# Editing a minibinder against pullulanase

The target is a *Paenibacillus* pullulanase, or possibly one domain of it.

Target sequence: MEFDYCELELHEPSGLLQISVGCRFVDEPNELYVIVLDAGEDGAVNRLQLMFNGMDCRYAFKAEESEAVLQYVRTSIAETEYASWFKNSLIYYDDNKK

The binder is a helical minibinder of 80 residues.

Starting sequence: SMMINNIRITLRYIQHMLEQHGPKGELLLEMLQRLLRVVEMFRSRLREAGLRSPEVEEMIEELIEEIEELIEEAERAMRQ

The target's site spans strands carrying Asp4, Tyr5, Glu7, Arg24 and Val34, and loops running from Pro29 to Leu32 and from Phe52 to Met55. All structures and binding changes here are computed predictions, not measurements. Each variant is made from, and compared with, the best design so far, called the current lead.

## Arginine 12 to phenylalanine, lysine 24 to glutamate

Binder Arg12, in helix 1, forms salt bridges with target Glu7 and Glu9, while binder Lys24, in a loop, lies near the like-charged target Arg24. What happens to affinity when both are replaced?

Predicted affinity falls sharply, and no reliable binding pose emerges. Losing the salt bridges may outweigh any relief of repulsion.

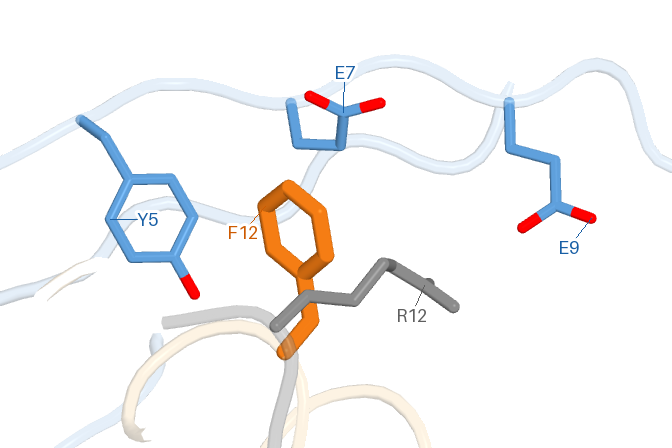
Arginine 12 to phenylalanine, with the old side chain gray, the new one orange, and target Tyr5, Glu7 and Glu9 blue. These views use one predicted model apiece and draw its polar contacts as dashes; the text goes by what most predictions agree on, which may be fewer bonds.

## Tyrosine 13 to tryptophan, leucine 27 to phenylalanine

Binder Tyr13 hydrogen-bonds to the target's Asp4 and Cys23 backbone and nestles against its Tyr5, Gly22 and Leu32. Binder Leu27, in helix 2, touches target Asn30. Would skipping this variant mean missing a better binder?

No, predicted binding declines steeply. The model finds no convincing placement, perhaps because one or both larger side chains do not fit.

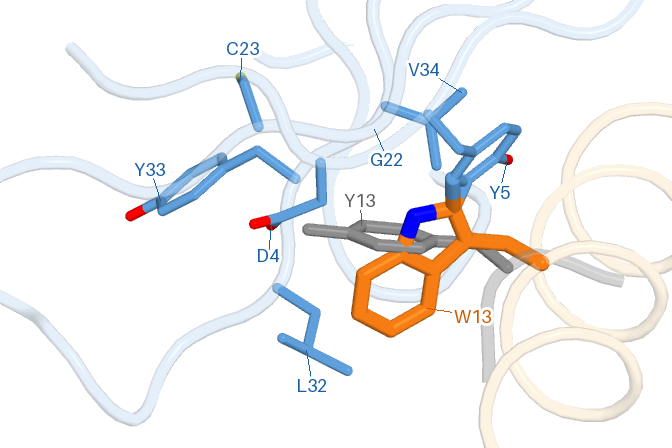
Tyrosine 13 to tryptophan, with target Asp4, Tyr5, Cys23 and Leu32.

## Methionine 17 to leucine

Binder Met17, in helix 1, rests against target Asp4. Would you expect leucine to help the binder engage?

Yes, it is predicted to help, and this variant becomes the current lead. Leu17 meets target Leu32 instead, probably a better partner for a nonpolar side chain than charged aspartate. Neighboring contacts also shift, with binder Tyr13 losing its bond to the target backbone.

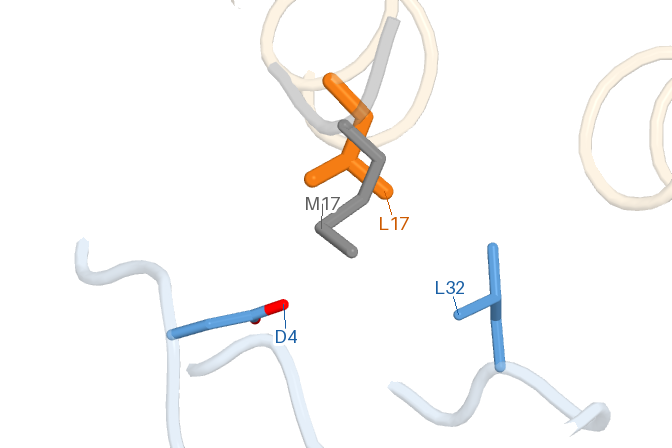
Methionine 17 to leucine, with target Asp4 and Leu32.

## Methionine 31 to isoleucine

Binder Met31, in helix 2, lies against target Leu32. With isoleucine there, would the binder hold on more firmly?

Yes, the modelled hold is firmer, and the edit is kept. Ile31 still meets target Leu32, and binder Tyr13 regains its backbone bond, although links to target Gln18 and Glu9 disappear. The stiffer, branched side chain may seat the helices better.

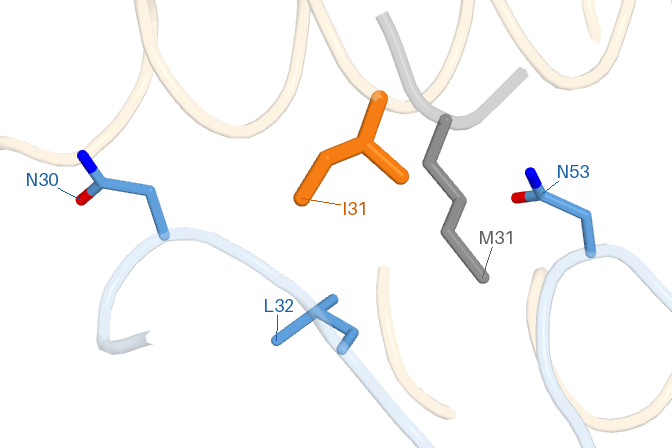
Methionine 31 to isoleucine, with target Asn30, Leu32 and Asn53.

## Isoleucine 7 to threonine, histidine 16 to phenylalanine

In the binder's first helix, Ile7 grazes target Asn53 and Gly54, and His16 leans on target Tyr5. Do these edits raise, lower or preserve binding?

They lower predicted binding. Phe16 keeps the tyrosine contact and Thr7 remains peripheral, so the contacts do not explain the decline.

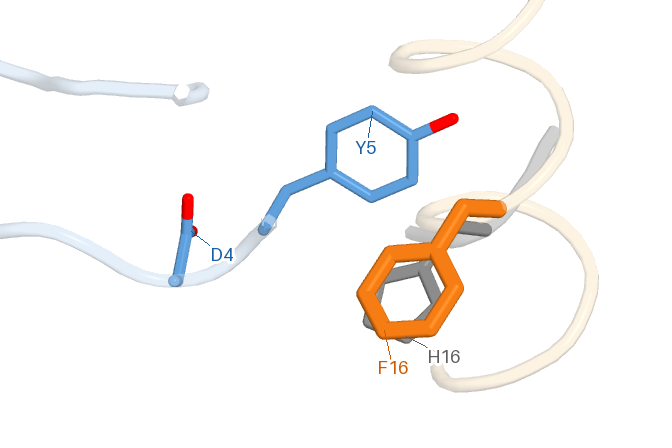
Histidine 16 to phenylalanine, with target Asp4 and Tyr5.

## Methionine 3 to phenylalanine, leucine 17 to valine

Binder Met3, early in helix 1, contacts target Met55, and binder Leu17 contacts target Leu32. Does this pair of edits hurt binding?

No, computed binding is essentially unchanged, and the current lead stays. Phe3 lies on target Gly54, while the shorter Val17 hardly reaches target Leu32. A gain and a loss may cancel.

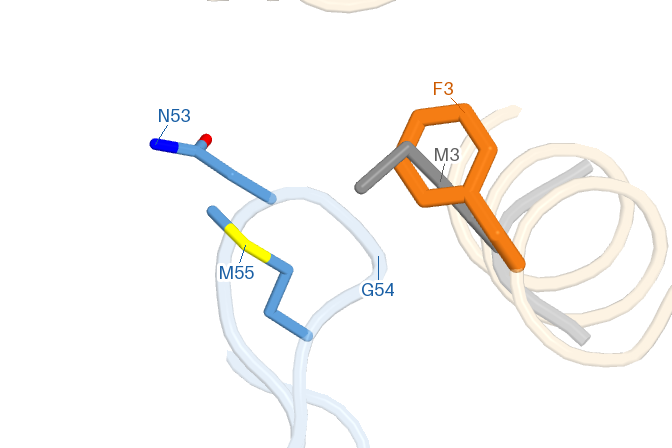
Methionine 3 to phenylalanine, with target Asn53, Gly54 and Met55.

## Isoleucine 7 to valine, isoleucine 31 to threonine

Binder Ile7 skims target Asn53 and Gly54, while binder Ile31 presses against target Leu32. What happens to affinity when both shrink?

Predicted affinity falls. Both new residues make only glancing contact, and binder Ile14 also loses target Leu32. Thinner nonpolar cover over that leucine is a plausible cause, though neither edit is tested alone.

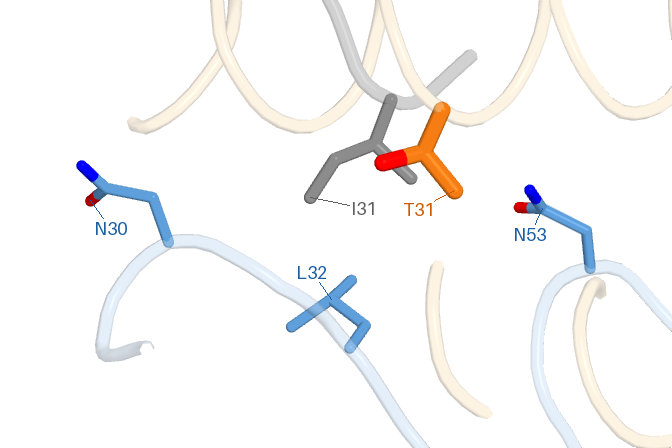
Isoleucine 31 to threonine, with target Asn30, Leu32 and Asn53.

## Tyrosine 13 to arginine

Binder Tyr13 combines ring packing with hydrogen bonds to the target's Asp4 and Cys23 backbone. Would passing over arginine here mean missing a better binder?

No, predicted binding is far weaker, with no dependable pose. Arginine could in principle pair with aspartate, but probably cannot fill the space as the ring does.

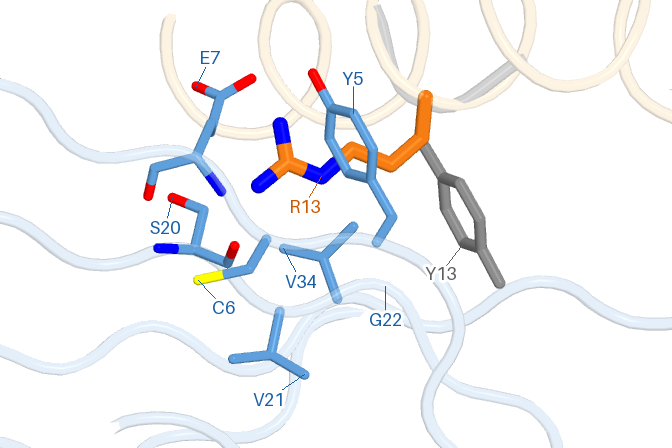
Tyrosine 13 to arginine, laid onto the earlier design's pose, with target Tyr5, Glu7, Gly22 and Val34.

## Methionine 3 to phenylalanine, arginine 52 to leucine

Binder Met3 touches target Met55, while binder Arg52, in a loop, has no lasting target contact. Would you expect these edits to aid engagement?

Yes, the model favors them, and both are carried forward. Phe3 covers target Gly54 and Met55, and binder Ile7 and Arg34 gain contacts with target Asn53. Glycine leaves backbone exposed, which may suit a flat ring. Leu52 makes no steady contact but could contribute indirectly.

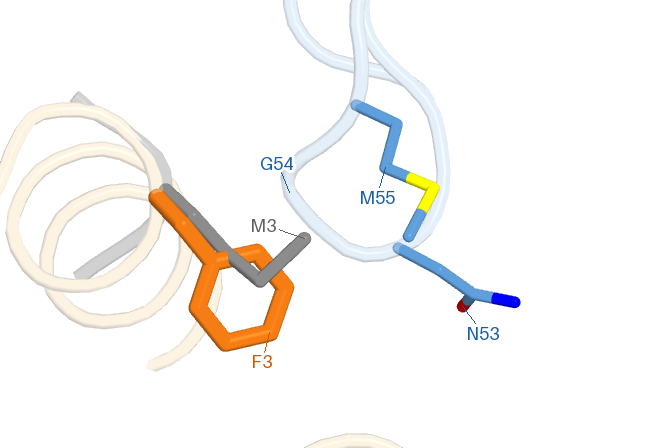
Methionine 3 to phenylalanine, with target Asn53, Gly54 and Met55.

## Phenylalanine 3 to methionine, leucine 28 to proline

Binder Phe3 covers target Gly54 and Met55, and binder Leu28, in helix 2, brushes target Leu32. Would these replacements give a firmer hold?

No, the predicted hold is much weaker. Met3 retains only target Met55, and the recent contacts with target Asn53 vanish. Pro28 has no steady partner and, lacking a backbone amide hydrogen, may distort its helix.

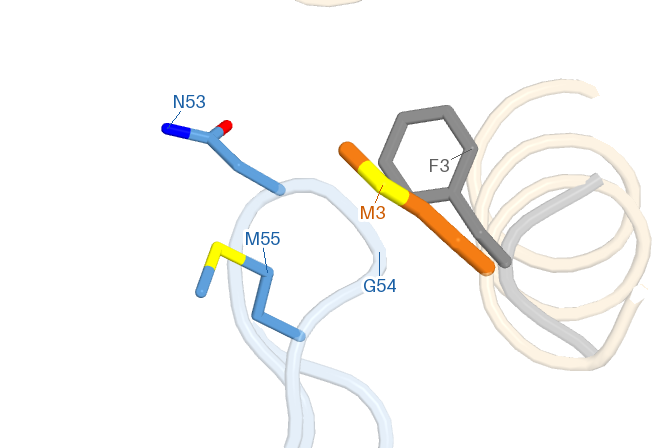
Phenylalanine 3 to methionine, with target Asn53, Gly54 and Met55.

## Asparagine 5 to phenylalanine

Consider binder Asn5, in helix 1, which now has no persistent target contact. Does phenylalanine raise, lower or preserve binding?

It preserves predicted binding and is not kept. Phe5 reaches target Gln18, but binder Arg34 loses its hydrogen bond to target Asn53, possibly an even trade.

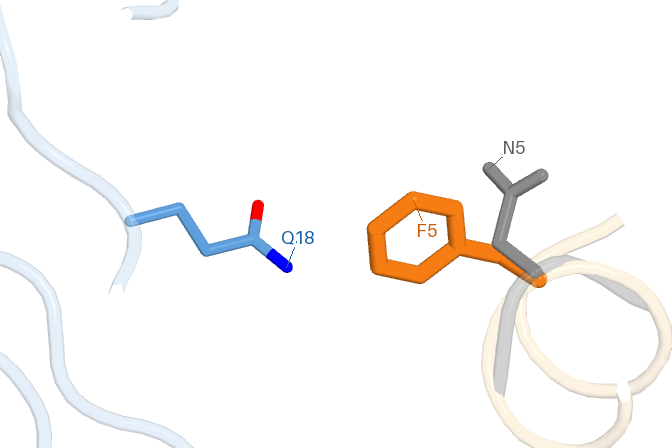
Asparagine 5 to phenylalanine, with target Gln18.

## Histidine 16 to proline

Binder His16 sits against target Tyr5. Does proline here hurt binding?

Yes, predicted binding suffers severely, and no trustworthy pose remains. Proline removes the aromatic ring and probably disrupts helix 1, which carries much of the interface.

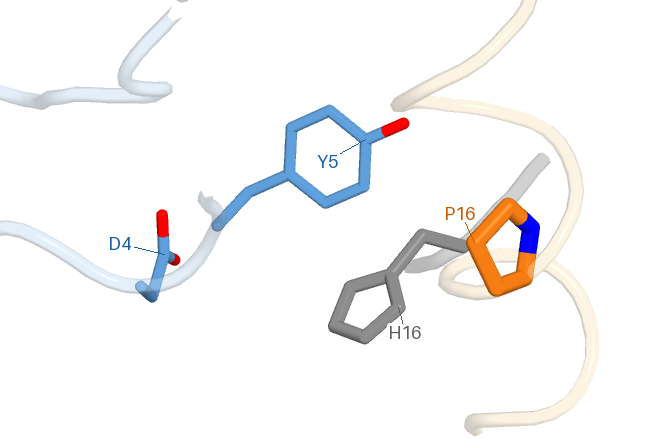
Histidine 16 to proline, laid onto the earlier design's pose, with target Asp4 and Tyr5.

## Arginine 12 to glutamate

Binder Arg12 lies along target Glu7 and forms a salt bridge with it. What happens to affinity when the binder's charge here is reversed?

Computed affinity falls. Glu12 only skirts target Tyr5 and Glu7, and repulsion likely replaces the former attraction.

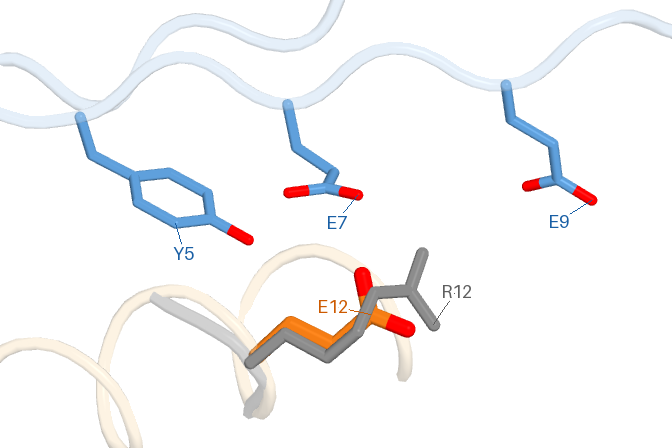
Arginine 12 to glutamate, with target Tyr5, Glu7 and Glu9.

## Histidine 16 to tyrosine, leucine 27 to serine

Binder His16 contacts target Tyr5, and binder Leu27 contacts target Asn30. Would leaving this variant out mean missing a better binder?

No, it is predicted to bind about equally, so the current lead stands. Both contacts persist, suggesting that another polar aromatic can replace the histidine and that binder position 27 needs little bulk.

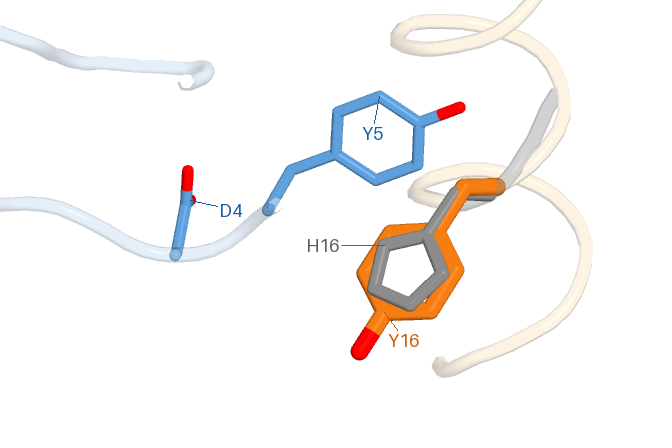
Histidine 16 to tyrosine, with target Asp4 and Tyr5.

## Histidine 16 to leucine

Binder His16 offers a polar ring to target Tyr5. Would you expect leucine to improve engagement?

No, it is predicted to hinder engagement greatly. Leu16 still touches target Tyr5, so the contacts alone give no explanation. Ring shape or polarity may matter, since histidine hydrogen-bonds to the target's Asp4 backbone in the starting design.

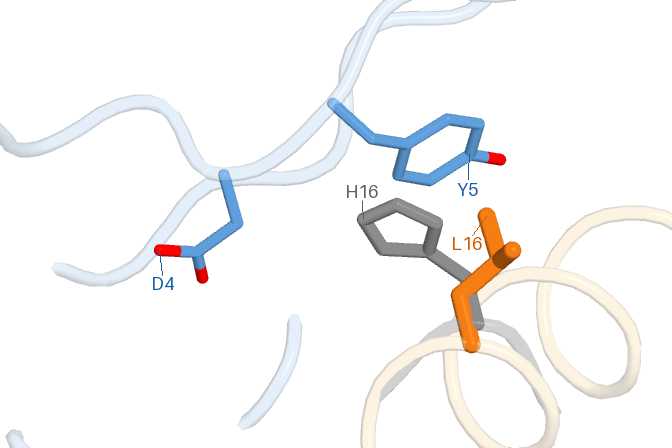
Histidine 16 to leucine, with target Asp4 and Tyr5.

## Methionine 2 to proline, proline 23 to methionine

Neither binder Met2, at the start of helix 1, nor binder Pro23, in the following loop, steadily touches the target. With the two exchanged, would the binder hold on more firmly?

Yes, the predicted hold is firmer, and both edits join the current lead. Met23 reaches target Arg24, Asn30 and Leu32. The binder's Gly22 backbone hydrogen-bonds to target Arg24, which binder Lys24 no longer crowds. These loop contacts may explain the gain, although the edits are not separated. Pro2 has no steady contact and sits where helices usually tolerate proline.

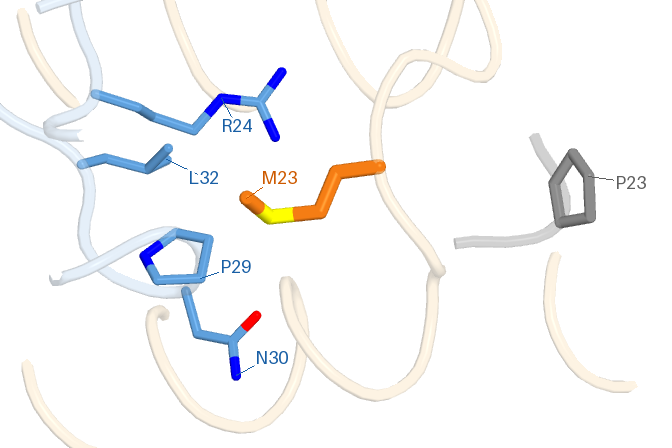
Proline 23 to methionine, with the old binder laid onto the new pose beside target Arg24, Pro29, Asn30 and Leu32.

## Isoleucine 7 to leucine

Binder Ile7 now rests on target Asn53 and Gly54. Does leucine raise, lower or preserve binding?

It preserves modelled binding and is not adopted. Leu7 keeps only the contact with target Asn53, so similar nonpolar bulk seems sufficient.

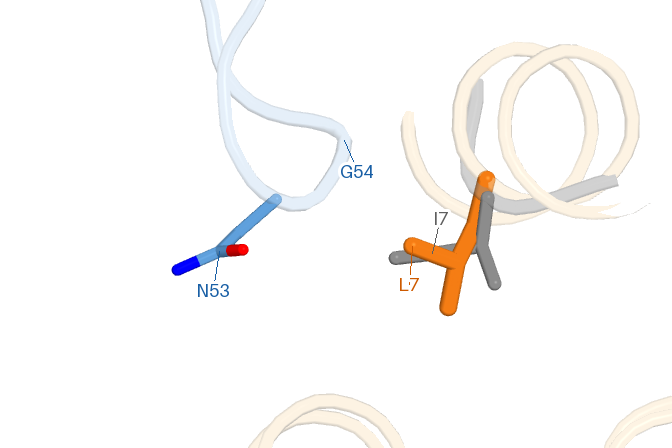
Isoleucine 7 to leucine, with target Asn53 and Gly54.

## What this target wants from a binder

The best design, predicted to bind far better than the start and in a confidently modelled pose, carries Pro2, Phe3, Leu17, Met23, Ile31 and Leu52.

Final sequence: SPFINNIRITLRYIQHLLEQHGMKGELLLEILQRLLRVVEMFRSRLREAGLLSPEVEEMIEELIEEIEELIEEAERAMRQ

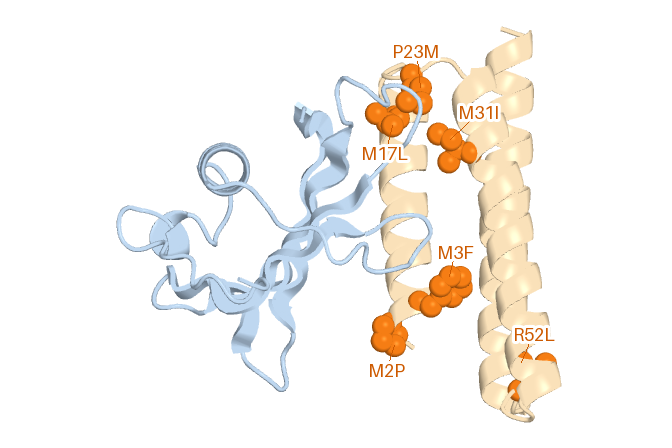
The final complex, with the target pale blue, the binder pale orange and side chains that differ from the start as orange spheres.

Facing the target's strands, the predictions favor a binder with tyrosine at 13 for packing and hydrogen bonds, positive arginine at 12 opposite target Glu7, and a polar aromatic at 16 against target Tyr5. Around target Leu32 they favor nonpolar side chains with enough reach, namely binder Leu17 and Ile31. Binder Met23 and Phe3 appear to extend the interface across the target's loops, though both are supported only by paired edits.

Binder positions 5, 7 and 27 tolerate some change. The predictions argue against replacing binder Tyr13, placing a negative charge at 12 or leucine at 16, and putting proline inside the contacting helices. Less certainly, they also disfavor a small polar residue at binder position 31.